The starting design was a 70-residue minibinder whose three helices lay against a largely hydrophobic surface of its target, the DNA-binding protein HU-beta from Betaproteobacteria.

Target sequence: MNKTDLIDHVAAQTDMSKAAAGRAIDALIDGIKDALCDGGSVTLVGFGTFLVGKRSSRNGRNPRTGAAITIEGGKVAKFKPGKALKDALN

Starting design: SELERVFRRQDISPEDRREVLRAAPVVFRASRPVMARIIRRHGVKADDPGAEVDAPVVAEFLRFLTGESQ

In silico complex, binder last:
Amino acid sequence: MNKTDLIDHVAAQTDMSKAAAGRAIDALIDGIKDALCDGGSVTLVGFGTFLVGKRSSRNGRNPRTGAAITIEGGKVAKFKPGKALKDALN
Amino acid sequence: SELERVFRRQDISPEDRREVLRAAPVVFRASRPVMARIIRRHGVKADDPGAEVDAPVVAEFLRFLTGESQ
Repeated sequence: MNKTDLIDHVAAQTDMSKAAAGRAIDALIDGIKDALCDGGSVTLVGFGTFLVGKRSSRNGRNPRTGAAITIEGGKVAKFKPGKALKDALN
Repeated sequence: SELERVFRRQDISPEDRREVLRAAPVVFRASRPVMARIIRRHGVKADDPGAEVDAPVVAEFLRFLTGESQ
């Protein structure tokens, strides 16, 4: 399934034009991106949750010298699958 | 719902917002098999209740929605 197939399906299921369905999908993408940029989350029933996680800082070794170093973490986009999606993965 | 909160922050008309909210459940239900395939491709096992999927999976899914993964 590609984006065109998704647009056709959404238009048929919601009784909206293909143009309106395409705009709705684009707005959903932007909404998810905006929420993640703000450090928030988006929960989608039957699918899962998009959220911002933090990659933990960790200790490592300089491979040349063997000296201990701290490898800094940061913010990353993450997704937590909901039950229906987890069931599909099994 | 959290989708209503998210879309209060966008500069879209109330009519367009209603269309987005009507479409959302259909979009994500239809996309569930696609996301499952992406997760499996990255070797992620979601049998842990607290498991989280990393940024490469999120990026690939968002590329699918934009039409860049054909």

All structures and binding effects described here were computed, and none was measured.

The binder's first helix rested on target Leu28, Val42 and Leu44. Its second and third helices gathered Phe28, Met35 and Phe61 around target Phe47, while Val53 and Ala55 paired their backbones with a target strand. Each candidate was compared with the parent sequence, the best design up to that point.

The first candidate combined Leu3→Tyr and Val26→Ile. Leu3 had touched target Val42 and Leu44, and Val26 had met target Val10, Gln13 and Thr14. The pair came out level in the prediction and was set aside. Tyr3 lost target Val42 and Ile26 lost target Thr14, losses that new contacts elsewhere may have offset.

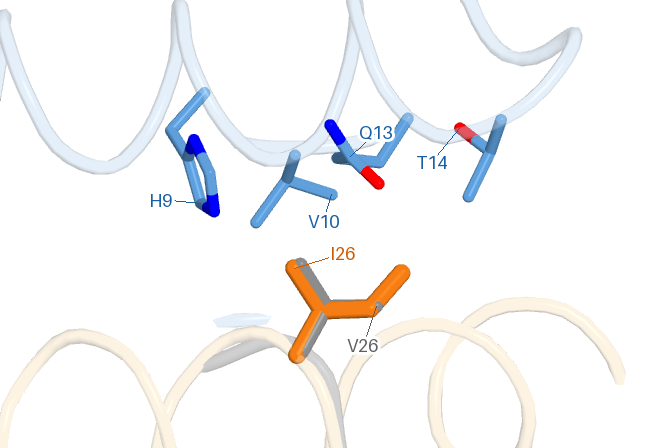
Val26→Ile beside target Val10, Gln13 and Thr14, with the old side chain gray, the new one orange and target residues blue. Throughout, dashed lines are the polar contacts of just the one model drawn; the discussion ignores those that don't recur across predictions.

Glu2→Asn came with Val20→Ala. Glu2 had only grazed target Ser41 through Thr43, while Val20 had rested on target Ala24 and Leu28. This candidate came out ahead in the prediction and became the parent sequence. Asn2 hydrogen-bonded to the backbone of target Ser41 and Thr43, and Ala20 kept target Leu28. A short, neutral amide plausibly suited that strand edge, though neither swap was tested alone.

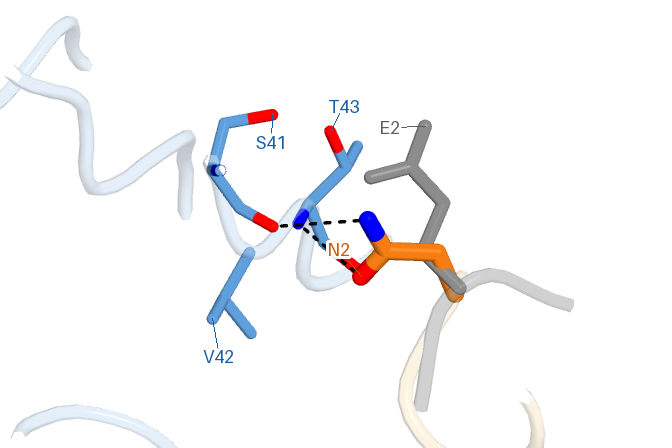
Glu2→Asn beside target Ser41, Val42 and Thr43.

Glu19→Asp shortened a side chain that had formed a salt bridge with target Arg23. The prediction hardly moved, so glutamate stayed. Asp19 lay against target Met16 instead, suggesting that the bridge contributed little.

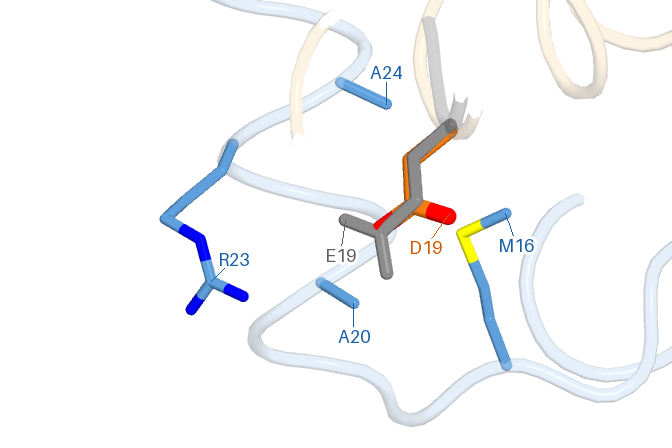
Glu19→Asp near target Met16 and Arg23.

Arg40→Trp replaced a residue that had leaned on target Leu89 and hydrogen-bonded to the backbone there and at target Ala88. The result was a predicted tie, and arginine remained. Tryptophan merely brushed target Leu89, so those bonds were probably dispensable.

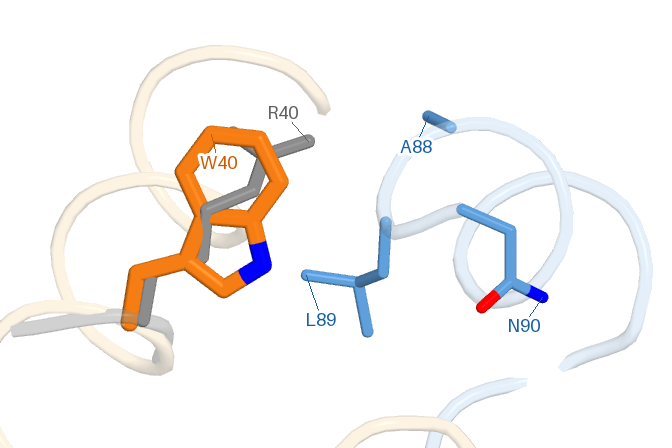
Arg40→Trp near target Ala88, Leu89 and Asn90.

Glu52→Leu and Asp54→Leu removed two loop charges. Glu52 had lain against target Lys78, and Asp54 had skimmed target Ala77. The candidate drew even in the prediction and was dropped. Leu52 spread across target Lys78, Phe79 and Lys80, but Leu54 gained nothing, and a hydrogen bond lost elsewhere may have cancelled any benefit.

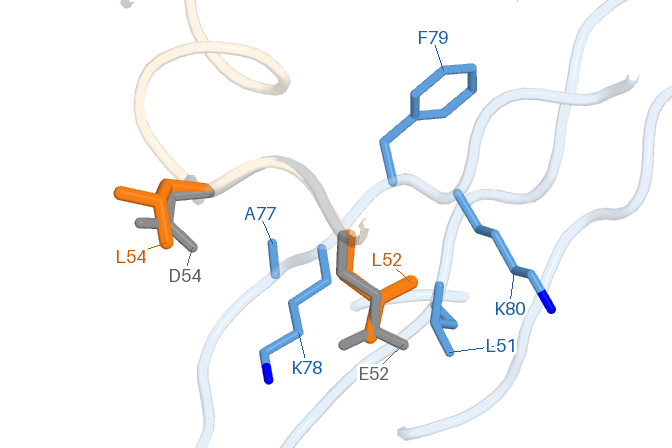
Glu52→Leu and Asp54→Leu along target Ala77 through Lys80.

Thr66→Ala trimmed a third-helix residue that had sat on target Ile29. In the prediction it came out ahead, and the swap was kept. Ala66 made only faint contact with target Lys3 and Ile29, so contacts did not explain the gain. Alanine's stronger preference for helices may have mattered.

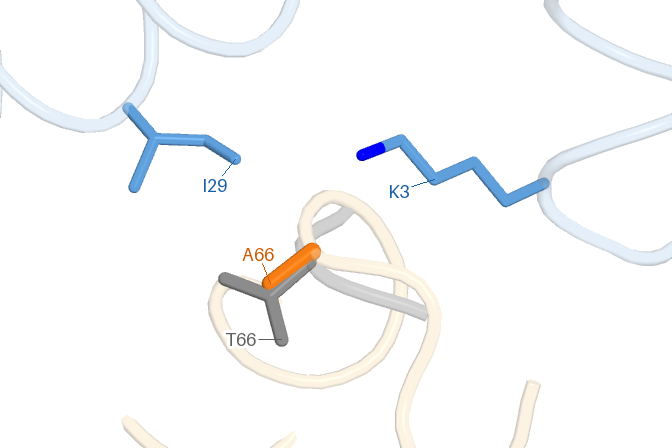
Thr66→Ala near target Lys3 and Ile29.

Ala51→Asp was paired with Leu65→Tyr. Ala51 had lightly touched target Phe79 through Pro81, and Leu65 had pressed on target Ile29. Together they came out behind in the prediction and were discarded. Yet Asp51 formed a salt bridge with target Lys86, and Tyr65 added hydrogen bonds to target Met1 and Lys3. Stripping water from polar groups may have cost more than these bonds repaid, and binder Phe64 also lost target Leu6.

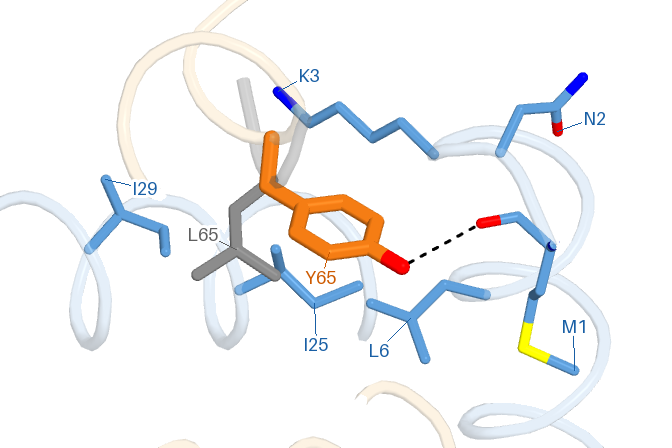
Leu65→Tyr among target Met1, Lys3, Leu6 and Ile29.

In Val27→Gly with Phe64→Gly, the valine had touched target Leu28 and the phenylalanine had covered target Met1, Asn2 and Leu6. This candidate came out far behind in the prediction and was rejected. It could not be placed reliably on the target, leaving its contacts unknown. Glycine probably both removed hydrophobic packing and loosened the helices, though each swap's share was unclear.

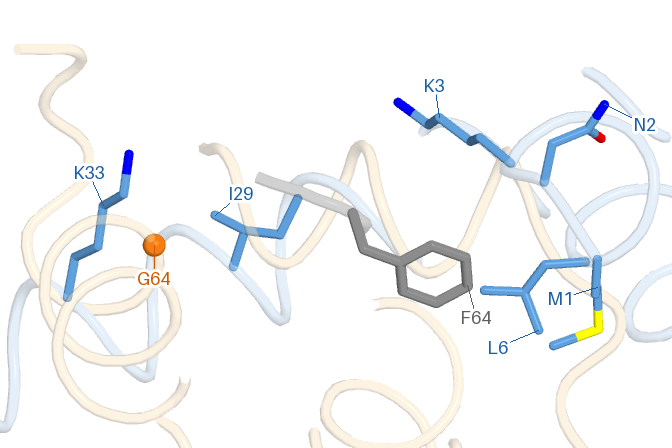
Phe64→Gly, overlaid on the parent's pose, near target Met1, Asn2 and Leu6.

Phe7→Leu and Arg9→Asn altered the first helix, where Phe7 had met target Ala27 and Leu28 and Arg9 had formed a salt bridge with target Asp38. The pair came out ahead in the prediction, and both entered the parent sequence. Leu7 only grazed the same partners, and Asn9 had no lasting contact. These sparser contacts did not account for the gain, though smaller side chains perhaps let the helix settle more comfortably.

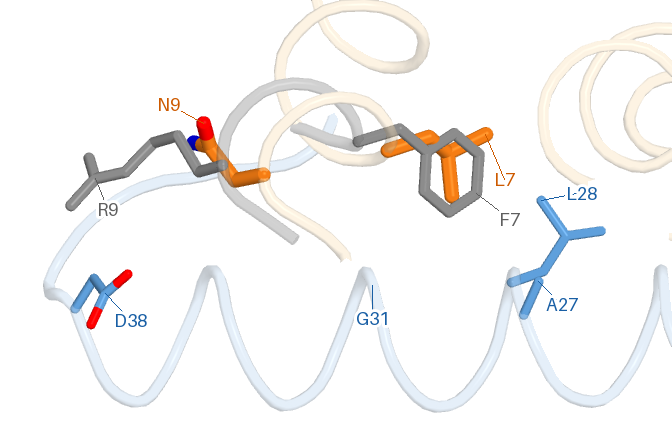
Phe7→Leu and Arg9→Asn near target Ala27, Leu28 and Asp38.

Asp54→Pro changed the residue just before the third helix, which in this parent had formed a salt bridge with target Lys78. Proline came out ahead in the prediction and was carried forward. It scarcely reached target Ala77, while binder Glu52 took over the bridge. Since the earlier candidate with leucine here had only tied, the likelier cause was proline's rigidity, which could steady the neighboring backbone for strand pairing.

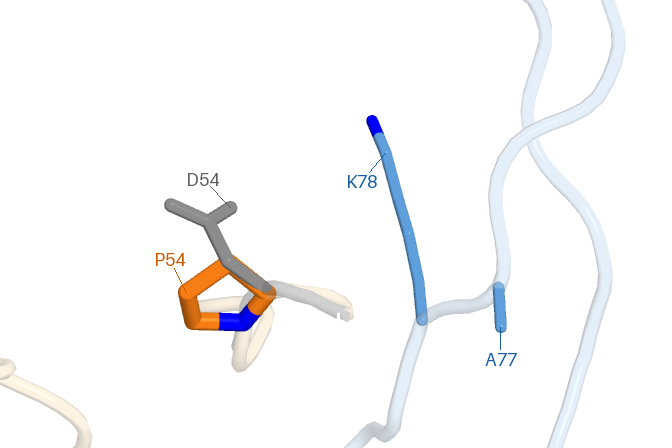
Asp54→Pro beside target Ala77 and Lys78.

Asp47→Ser accompanied Val58→Ala. Asp47 had brushed target Lys86 and Asn90, and Val58 had nestled against target Phe50 and Lys78. The prediction put this candidate behind, so neither swap was kept. Ser47 stayed peripheral, and Ala58 touched target Phe50 and Ala77. Alanine may have underfilled that space, although losing Asp47 could also have unsettled the loop.

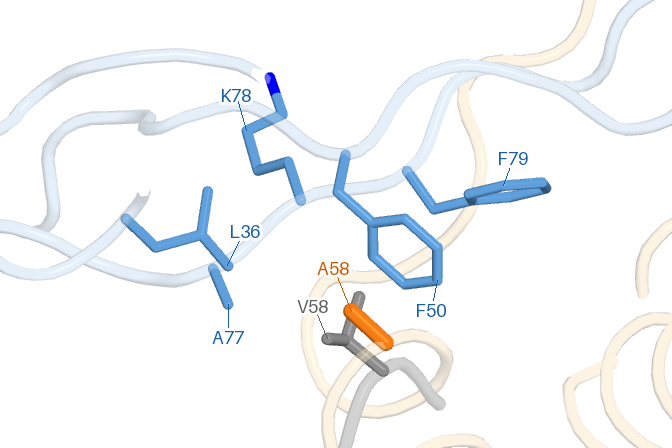
Val58→Ala near target Phe50, Ala77 and Lys78.

Ser31→Ala removed a hydroxyl at the fringe of target Met1, Leu6 and Phe47. Predicted binding was about the same, and serine stayed. Ala31 still only skimmed target Met1 and Phe47, probably burying too little surface to matter.

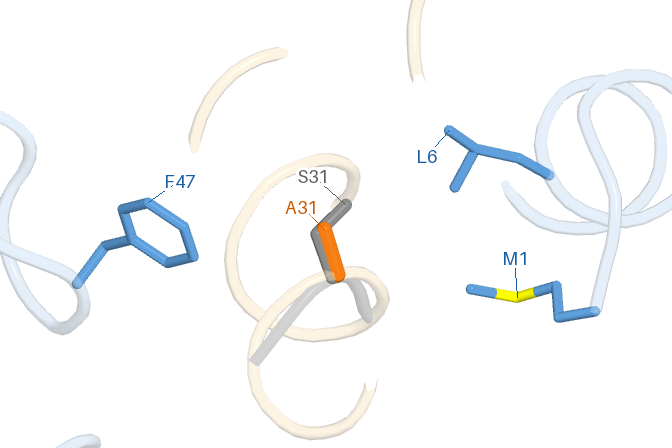
Ser31→Ala near target Met1, Leu6 and Phe47.

Next came Asn2→Asp with Leu62→Val. Asn2 had hydrogen-bonded to the backbone of target Ser41 and Thr43, and Leu62 had lain on target Ile32 and Lys33. They came out behind in the prediction, leaving the parent sequence unchanged. Asp2 touched target Val42 but lost the bond to target Ser41, while Val62 hardly reached target Ile29 and Lys33. Either could have been responsible, since aspartate lacks the amide's hydrogen-bond donor and valine is shorter and less suited to helices.

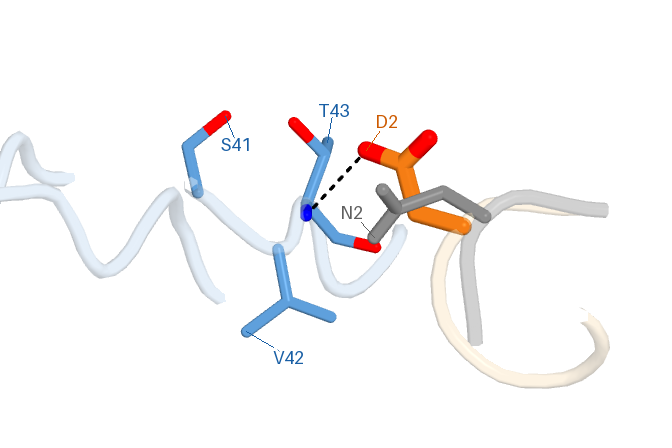
Asn2→Asp beside target Ser41, Val42 and Thr43.

Ala36→Trp put a large ring where a methyl group had touched target Leu89. It finished level in the prediction and was not adopted. Trp36 reached target Leu85, Lys86 and Leu89, but binder Met35 and Ile39 lost contacts with those leucines, so the ring seemed to displace existing packing.

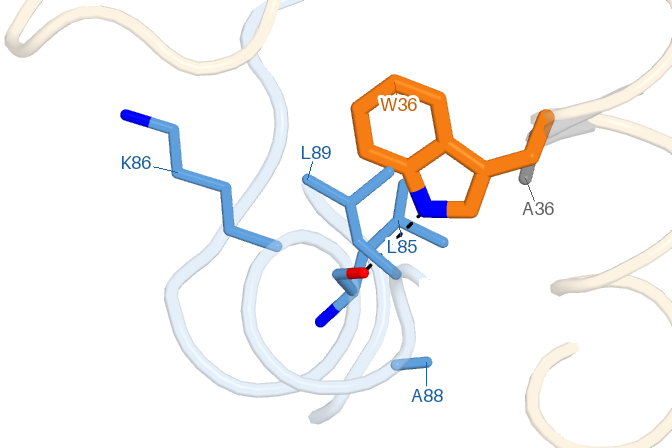
Ala36→Trp near target Leu85, Lys86 and Leu89.

Arg32→Ile replaced a residue that had hydrogen-bonded to the backbone of target Gly46 and stretched over target Phe47, Ala84 and Leu85. Neither version led in the prediction, so arginine remained. Isoleucine kept the packing without the bond, suggesting that nonpolar contact was enough here.

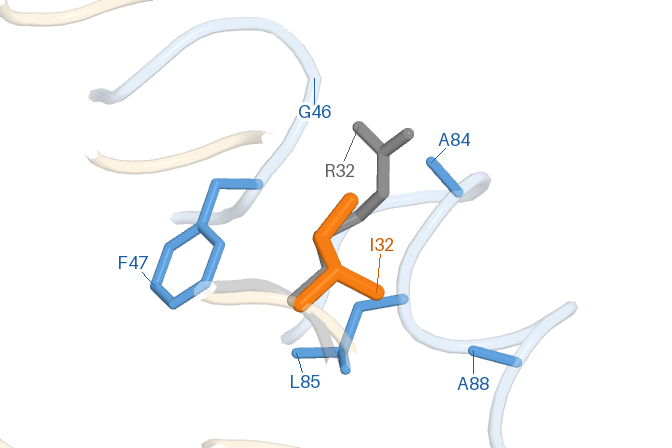
Arg32→Ile among target Gly46, Phe47, Ala84 and Leu85.

Asp16→Thr was combined with Ala36→Val. Asp16 had formed a salt bridge with target Arg23, and Ala36 had met target Leu89. The candidate came out even in the prediction and was set aside. Thr16 gave up the bridge while Val36 added target Leu85, so the effects may have been small or offsetting.

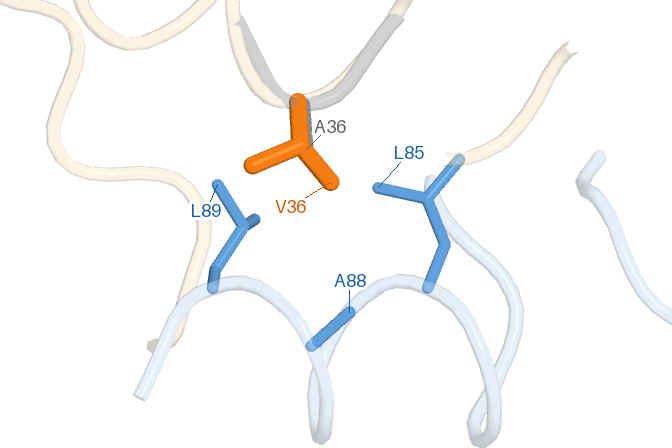
Ala36→Val near target Leu85, Ala88 and Leu89.

Val6→Leu lengthened a side chain that had rested on target Gly31, Ala35 and Val42. With little predicted difference, valine stayed. Leu6 kept the latter two partners, and binder Leu3 gained target Val42 while binder Asn2 lost its bond to target Thr43, apparently an even trade.

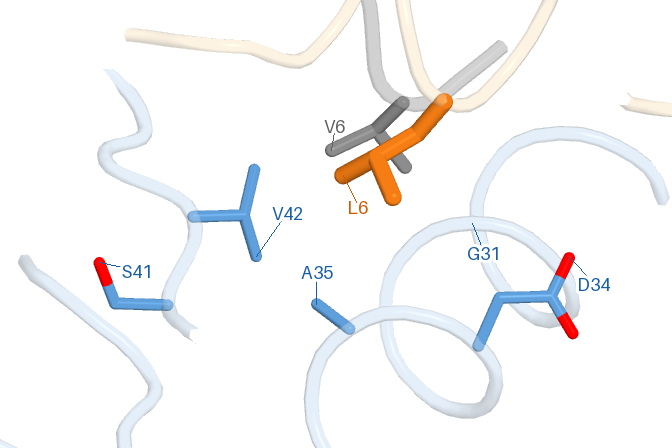
Val6→Leu near target Gly31, Ala35 and Val42.

Val53→Met changed a loop residue that had touched target Phe79 and Pro81 and paired with the former's backbone. It came out level in the prediction and was not kept. Methionine preserved these contacts, as might be expected where the main chain supplies the hydrogen bond, although binder Glu52 lost its salt bridge.

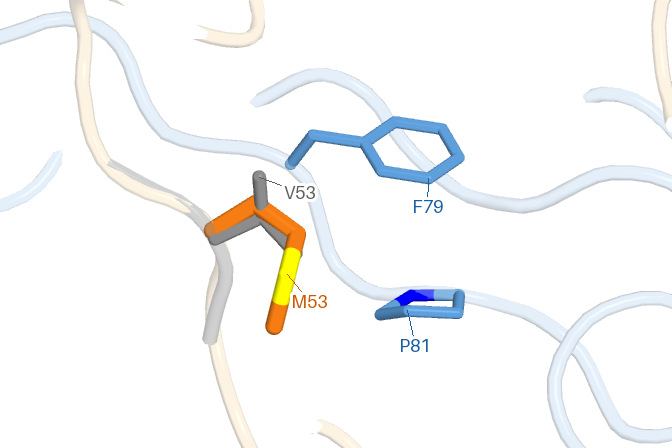
Val53→Met beside target Phe79 and Pro81.

The best design overall carried Glu2→Asn, Phe7→Leu, Arg9→Asn, Val20→Ala, Asp54→Pro and Thr66→Ala. It came out far ahead of the start in the prediction, with a confidently modelled interface.

Final design: SNLERVLRNQDISPEDRREALRAAPVVFRASRPVMARIIRRHGVKADDPGAEVPAPVVAEFLRFLAGESQ

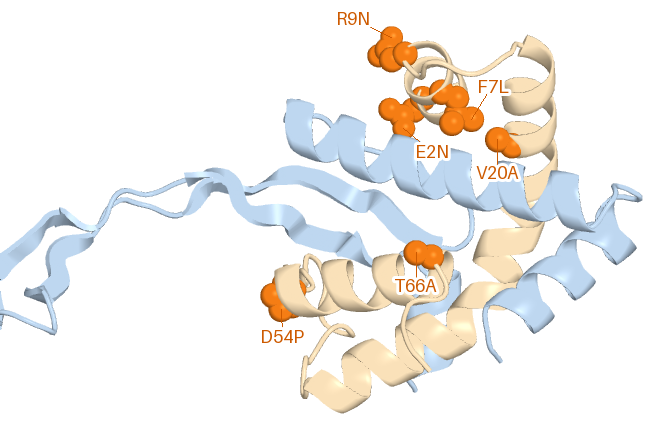
The whole final complex, with the target pale blue, the binder pale orange and side chains that differ from the start as orange spheres.

Against this target, the predictions favored a broad hydrophobic face. Binder Phe28, Met35 and Phe61 surrounded target Phe47, although they were never varied. Nonpolar side chains of adequate size were favored at binder Val27, Val58, Leu62, Phe64 and Leu65, judging from paired swaps. Along the target's strands, the preferred design offered a neutral amide at binder position 2, backbone hydrogen bonds at 53 and 55, and proline between them. Alanine was favored at 66, and smaller residues at 7, 9 and 20 belonged to pairs that came out ahead.

The predictions argued against glycine at binder positions 27 and 64 together, and against the pairs that shrank 58 or 62 or put tyrosine at 65. Extra bulk at 6, 36 or 53 brought no predicted gain, and several salt bridges appeared expendable. Overall, they favored keeping the hydrophobic packing and suiting each residue to its local backbone over simply adding contacts.